Scientist: The target is a bacterial CBS domain-containing protein: MRIADILTYKGRTVHTVLPYSDVEAAVHALHGAGVGALLVCDDDGKICGIVSERDIVRALVTRGSQLLRASVADVMTRNVATCGPDDSLTHAMAQMTRGRFRHLPVLDKGELVGLVSIGDLVKHRLREMELQTGVLRDLVIAKS

The starting minibinder is: MSERARRSRERLRALYVALGLADDPDDEAAEDRIIDALRRGDFPAVDRLAAEQRERRERRRAQ

Here is the predicted structure of the unmutated complex.
Amino acid sequence: MRIADILTYKGRTVHTVLPYSDVEAAVHALHGAGVGALLVCDDDGKICGIVSERDIVRALVTRGSQLLRASVADVMTRNVATCGPDDSLTHAMAQMTRGRFRHLPVLDKGELVGLVSIGDLVKHRLREMELQTGVLRDLVIAKS
Amino acid sequence: MSERARRSRERLRALYVALGLADDPDDEAAEDRIIDALRRGDFPAVDRLAAEQRERRERRRAQ
């Protein structure tokens, strides 16, 4: 099972926001698009970071509603790691674990073709296990 | 969904936690409630729930 399979299921559209946009604008963009994360790209299309609902909520808990007027750049995750469409789900999950990030932009030959989350990976794994009735997978899970 | 599939989902979620992608389960549950309010546009609920979570975290730090 590969990242490309997730993109076939969820779609390849990546919603973006500018780093100087305020957090409230990012909240509206997340809601309007029905997504959990936005890619932060500058005016030149360069990837600056990722901003997610969970990141915004964690910042709201510590900083209060004044956060809504702060810039996206103030709350976004920098140092964005990426993956390819041919990467396995297990490889991408390990990458997220090692880097402690919950989202990966998907690049195919340098071109942005999607954005996947740890929730997408878990959801797809659960669906795969339901189809297989996964005896061997239950044994692996039970050991963890 | 079968009982077997439900148990497998719970075990996958536990693996996700063990891989270090989740923090305190109580914090995650509180964050999920705030996310739900945020997606509804219920900003008074967002403010209330965020303040409640901040106070819980401050109480833990003070102990």

Colleague: All structures and binding changes here are computed predictions, not measurements.

Scientist: Could p.Ala50Lys, in the binder's third helix, cost it some of its grip on the target?

Colleague: The starting design has no reliable placement on the target, so Ala50 has no known partners. Yes, the predicted grip loosens. The variant cannot be placed either, which leaves the loss unexplained.

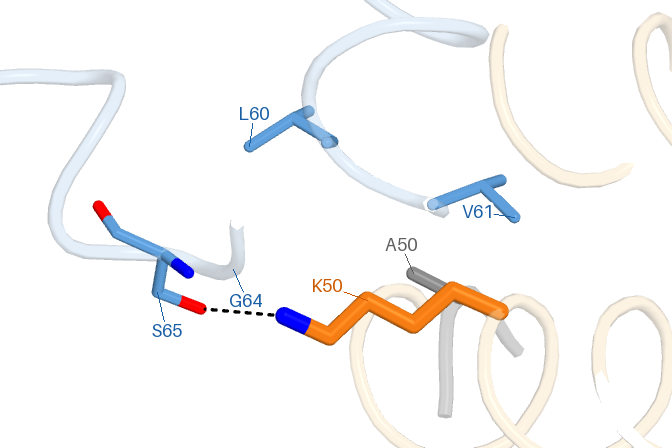
The p.Ala50Lys edit, with the old side chain gray, the new one orange, and target Leu60, Val61, Gly64 and Ser65 blue. Here and below, any dashes link polar atoms that lie close in one sampled model; the text follows the consensus of the predictions, so the two can differ.

Scientist: Would the binder bind better or worse after p.Glu28Asp, in helix 2?

Colleague: Glu28 has no assignable contacts. Neither, predicted binding is similar. The side chain shortens and keeps its charge, and the docking remains uncertain.

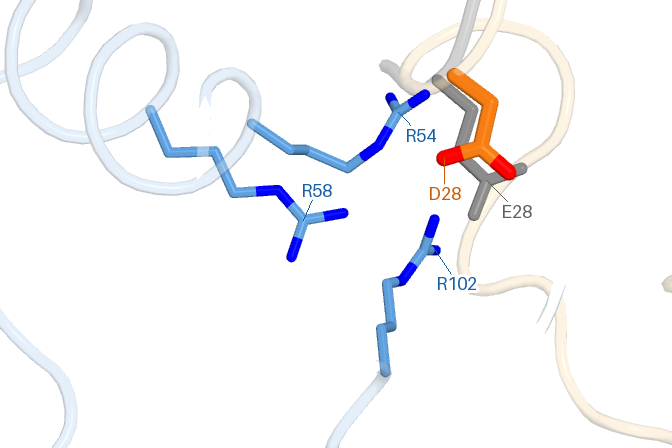
The p.Glu28Asp edit, with target Arg54, Arg58 and Arg102.

Scientist: Does binding survive p.Glu31Trp, also in helix 2, intact?

Colleague: What Glu31 touches is unclear. No, modelled binding weakens. A bulky aromatic replaces an acid, but without a trustworthy pose I cannot say which property matters.

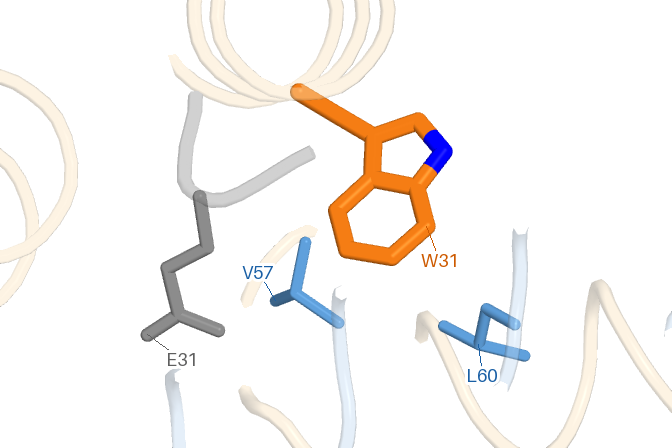
The p.Glu31Trp edit, old binder overlaid on the new pose, with target Val57 and Leu60.

Scientist: Does p.Leu19Tyr, in helix 1, strengthen or weaken the complex?

Colleague: Leu19's partners are likewise unknown. It does neither in the prediction, and tyrosine leaves the placement unresolved.

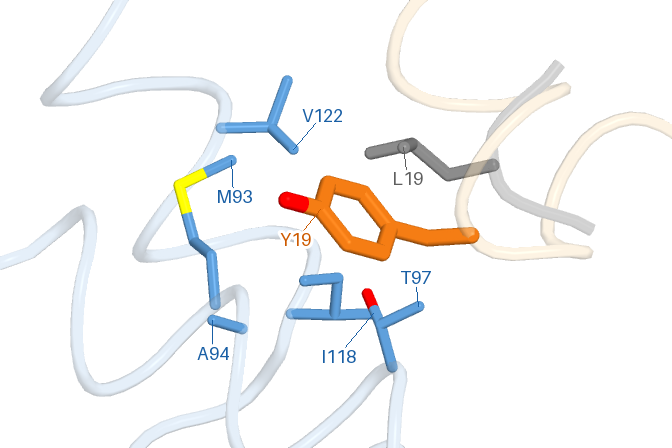
The p.Leu19Tyr edit, old binder overlaid on the new pose, with target Met93, Ala94, Thr97, Ile118 and Val122.

Scientist: Claim: the p.Ala50Glu variant binds better than the incumbent, still the starting design. Agree or disagree?

Colleague: Ala50 again has no defined contacts. Disagree; it is predicted to bind worse. No dependable pose emerges, but since both charges hurt, this position may disfavor long, charged side chains.

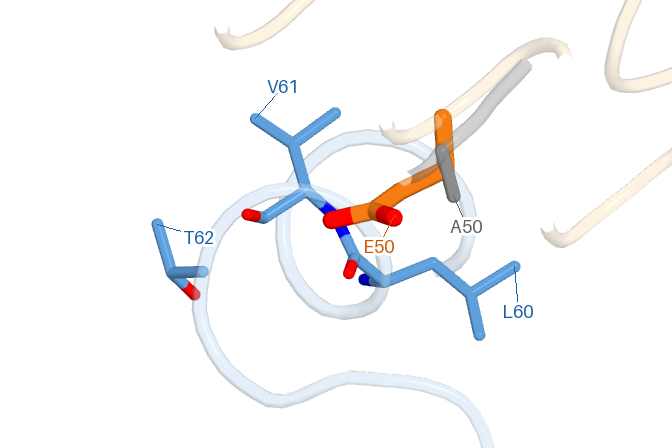
The p.Ala50Glu edit, with target Leu60, Val61 and Thr62.

Scientist: Could p.Leu12His, in helix 1, cost the binder some grip?

Colleague: Leu12 has no settled partners. No, the predicted grip tightens, and this variant becomes the incumbent. The binder now docks credibly, with His12 against target Val122 and Leu126. A compact, partly polar ring may suit the edge of that hydrophobic patch.

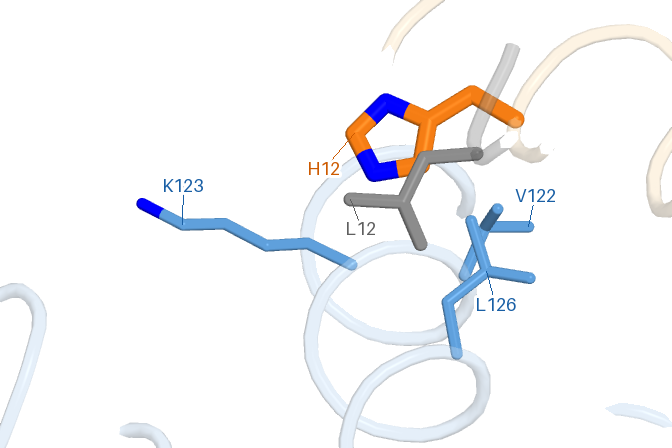
The p.Leu12His edit, old binder overlaid on the new pose, with target Val122, Lys123 and Leu126.

Scientist: Would it bind better or worse after p.His12Phe?

Colleague: His12 rests on target Val122 and Leu126. Worse, according to the prediction. Phenylalanine meets the same pair, so the contacts do not explain it. With both leucine and phenylalanine trailing histidine, I suspect its polarity or shape counts for more than hydrophobicity.

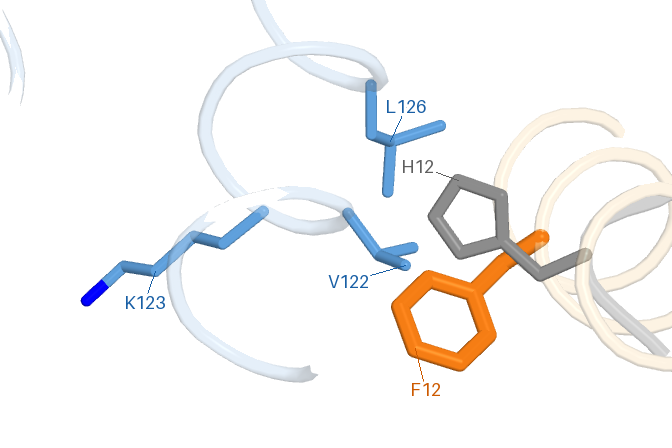
The p.His12Phe edit, old binder overlaid on the new pose, with target Val122, Lys123 and Leu126.

Scientist: Does binding survive p.Ala50Tyr intact?

Colleague: Ala50 now sits against target Val61. No, predicted binding weakens sharply, and the binder loses its reliable placement. The large ring probably does not fit where a methyl group does.

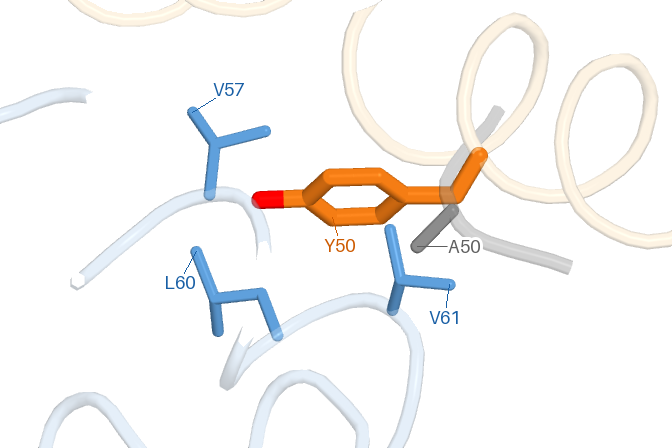
The p.Ala50Tyr edit, with target Val57, Leu60 and Val61.

Scientist: Does p.Ala22Val, in the loop after helix 1, strengthen or weaken the complex?

Colleague: Ala22 makes no consistent contact with the target. The edit greatly strengthens the modelled complex and joins His12 in the incumbent. Val22 only grazes target Arg102, but binder Tyr16, Leu19 and Leu21 gain packing against target Ile118, Thr97 and Arg100, respectively. Meanwhile, binder Arg11 loses its salt bridge to target Glu130, and binder Leu15 and Tyr16 leave target Leu126 and Val122. Branched valine may restrict the loop and reseat its neighbors, so the benefit looks indirect.

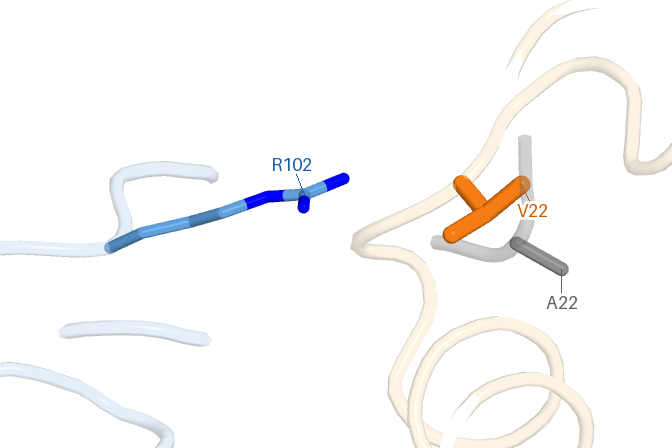
The p.Ala22Val edit, old binder overlaid on the new pose, with target Arg102.

Scientist: Claim: p.Arg54Leu, in the binder's helix 3, improves on the incumbent. Agree or disagree?

Colleague: Binder Arg54 lies against target Val61 and hydrogen-bonds to the backbone of target Leu60 and Val61. Disagree; predicted binding is worse. Leucine keeps the packing, but its side chain cannot donate hydrogen bonds, which likely accounts for the loss.

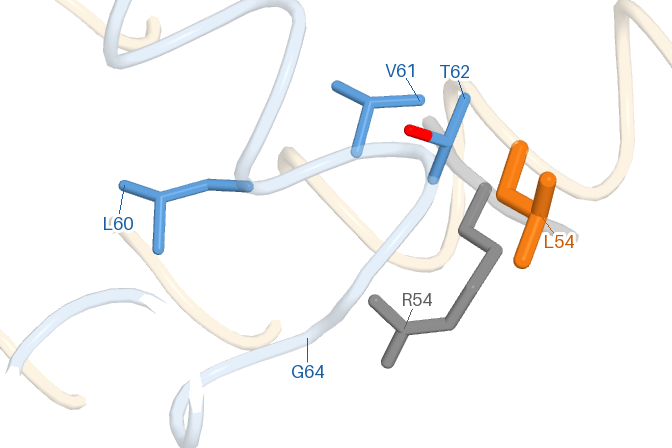
The p.Arg54Leu edit, with target Leu60, Val61, Thr62 and Gly64.

Scientist: Could p.Tyr16Asn, in helix 1, loosen the binder's grip?

Colleague: Tyr16 leans on target Ile118. No, the predicted grip stays about as before, and the incumbent stands. Asn16 just brushes target Arg102 and Ile118. However, binder Leu15 picks up target Leu126, and binder Leu19 picks up target Met93 and Ile118, perhaps compensating for the missing ring.

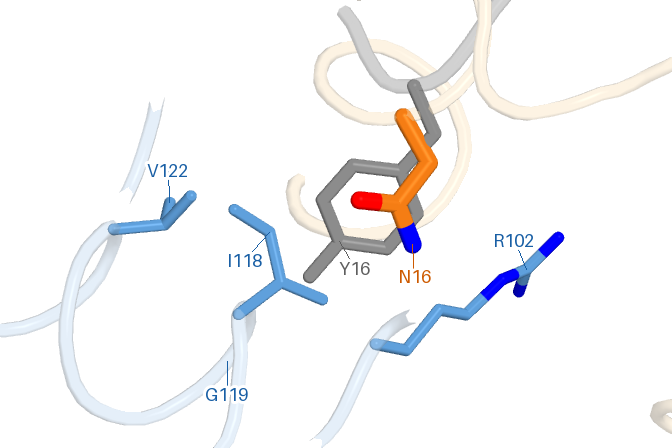
The p.Tyr16Asn edit, with target Arg102, Ile118, Gly119 and Val122.

Scientist: With Val22 in place, would the binder bind better or worse after p.Ala50Tyr?

Colleague: Ala50 here touches target Leu60 and Val61. Far worse, the prediction says. Tyrosine keeps both and reaches target Gly64, while binder Arg54 trades its backbone hydrogen bond from target Leu60 to Thr62. Despite the added contact, the bulk may keep helix 3 from seating closely.

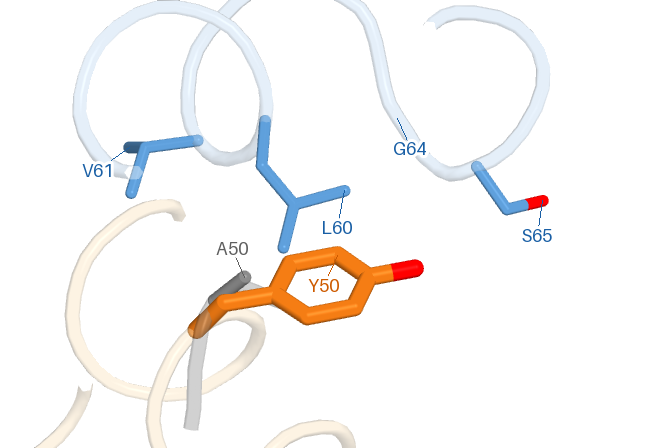
The p.Ala50Tyr edit, with target Leu60, Val61, Gly64 and Ser65.

Scientist: Does binding survive p.Phe43His, in helix 3, intact?

Colleague: Phe43 lies against target Val27. Yes, predicted binding is essentially intact, though the edit is not kept. His43 finds no lasting partner, and binder Arg54 loses its hydrogen bond to target Leu60. Neither that bond nor the ring's packing appears essential.

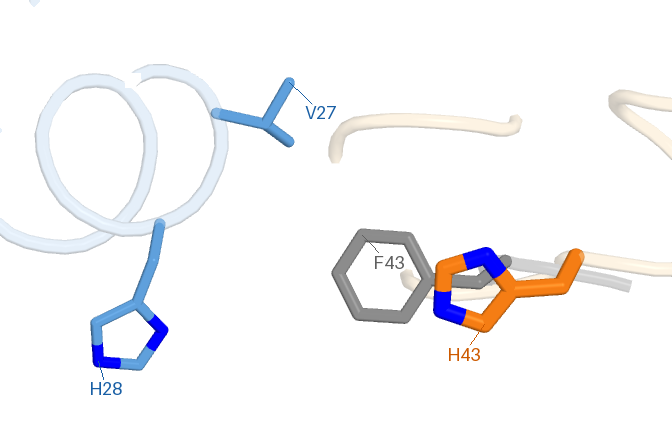
The p.Phe43His edit, with target Val27 and His28.

Scientist: Does p.Arg39Gly, in helix 2, strengthen or weaken the complex?

Colleague: Arg39 packs and forms a salt bridge with target Glu53, and has a backbone hydrogen bond to target His31. The edit weakens the predicted complex. Gly39 scarcely reaches that histidine. Binder Leu19 and Leu21 lose their packing on target Thr97 and Arg100, binder Glu28 loses its bridge to target Arg58, and binder Arg9 nears the like-charged target Arg54. Binder Tyr16 does gain target Val122, and Leu19 a backbone hydrogen bond to target Thr97. The lost charge pairs and glycine's poor helix propensity probably outweigh those gains.

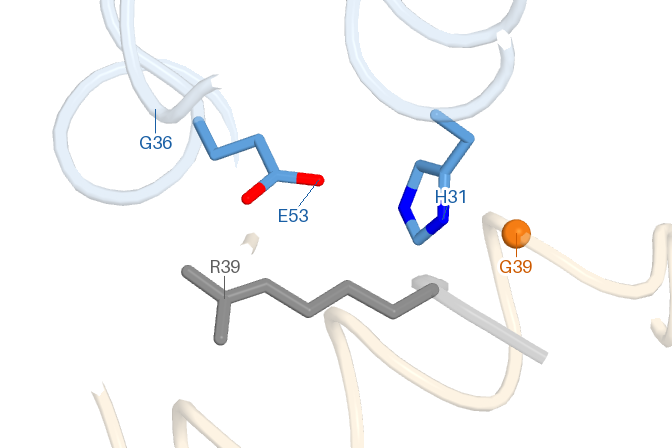
The p.Arg39Gly edit, with target His31, Gly36 and Glu53.

Scientist: Claim: p.Ile35Phe, in helix 2, makes a better binder than the incumbent. Agree or disagree?

Colleague: Ile35 nestles among target Glu53, Arg54 and Val57. Disagree; it is expected to bind far worse. Phe35 loses target Arg54, and the binder shifts. Its Leu19 leaves target Thr97, while its Gly20 and Leu21 lose a backbone hydrogen bond and packing with target Arg100. Binder Leu15, Tyr16 and Asp23 gain contacts with target Leu126, Val122 and Arg54, respectively, without making up the difference. The ring seems too large for this spot.

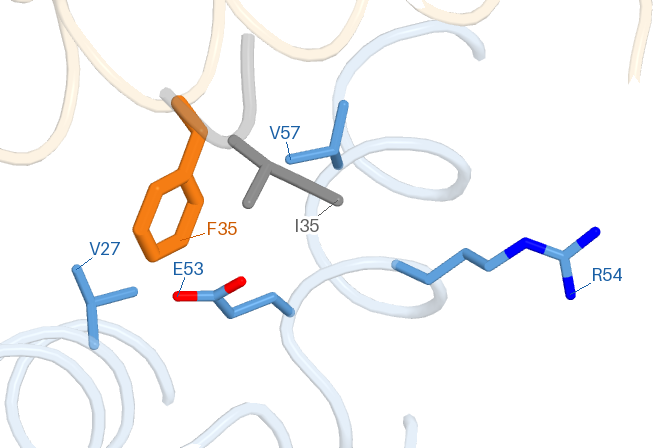
The p.Ile35Phe edit, with target Val27, Glu53, Arg54 and Val57.

Scientist: Could p.Leu15Ile, in helix 1, cost the binder some grip?

Colleague: Leu15 contacts target Val122. No, the computed grip tightens, and the edit enters the incumbent. Ile15 spans both target Val122 and Leu126. Branching nearer the backbone may fit this hydrophobic patch better without adding bulk.

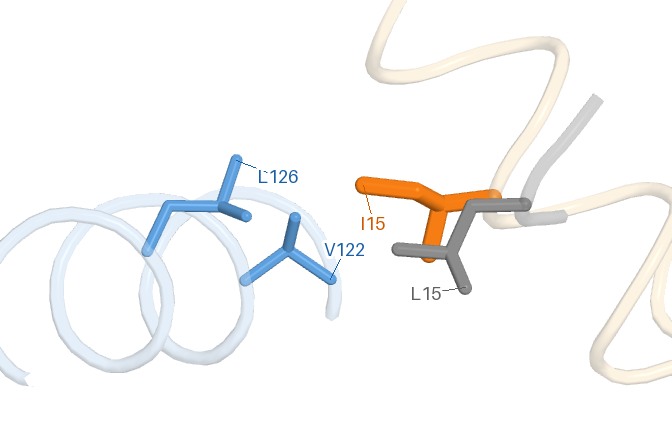
The p.Leu15Ile edit, with target Val122 and Leu126.

Scientist: Would the binder bind better or worse after p.Ala50Ser?

Colleague: Ala50 still rests on target Leu60 and Val61. Neither, it is predicted to be similar, so alanine stays. Serine touches both only lightly. Given the losses with lysine, glutamate and tyrosine, small size looks like the main requirement.

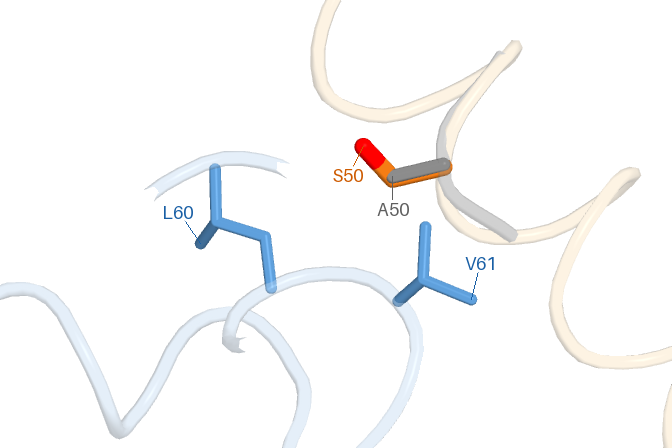
The p.Ala50Ser edit, with target Leu60 and Val61.

Scientist: Does this incumbent's binding survive p.Glu28Asp intact?

Colleague: Glu28 forms salt bridges with target Arg54, Arg58 and Arg102. Yes, modelled binding holds about level, and the incumbent is unchanged. Asp28 keeps the bridges to target Arg54 and Arg102, while binder Ala50 loses target Leu60. Negative charge near this arginine cluster may matter more than reaching every member.

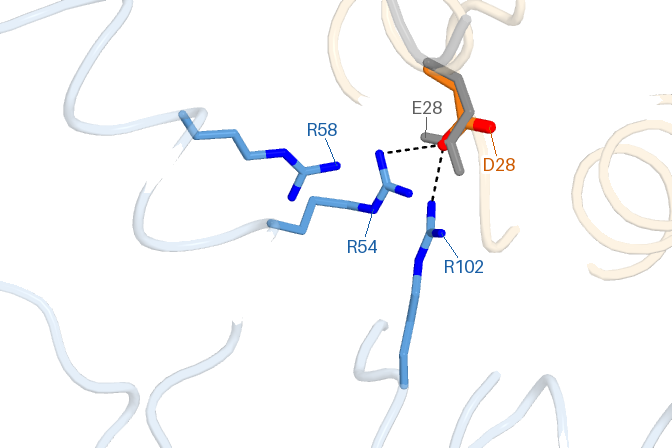
The p.Glu28Asp edit, with target Arg54, Arg58 and Arg102.

Scientist: Which design is best overall?

Colleague: The p.Leu12His+p.Leu15Ile+p.Ala22Val variant, which has a confidently modelled interface and is predicted to bind far better than the start: MSERARRSRERHRAIYVALGLVDDPDDEAAEDRIIDALRRGDFPAVDRLAAEQRERRERRRAQ

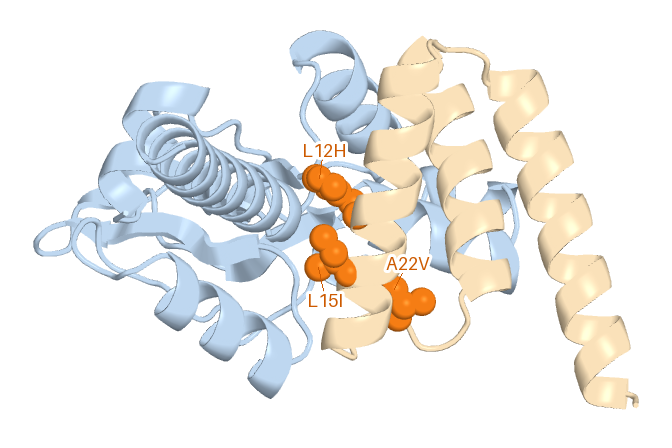
The final complex, with the target pale blue, the binder pale orange, and side chains that differ from the start as orange spheres.

Scientist: What does this target want from a binder?

Colleague: The predictions favor closely fitted packing flanked by complementary charges. Binder His12, Ile15 and Tyr16 cover the target's Ile118, Val122 and Leu126 patch, with binder Arg11 pairing with target Glu130. Histidine is preferred at 12 and isoleucine at 15, while 16 tolerates asparagine. Valine at 22 seems to help the loop set binder Leu21 against target Arg100.

On helix 2, binder Ile34, Ile35 and Leu38 supply aliphatic packing around target Val27, Glu53 and Val57. The binder's acidic Glu28, Glu31 and Asp32 face the target's arginine cluster, and its Arg39 pairs with target Glu53. On helix 3, the predictions favor a small residue at 50 and arginine at 54, both against target Val61, although that arginine's hydrogen bonds are not seen in the final model.

They disfavor phenylalanine at binder positions 12 and 35, bulky or charged side chains at 50, glycine at 39 and leucine at 54. Tryptophan at 31 also looks best avoided, though that comparison lacks a reliable pose.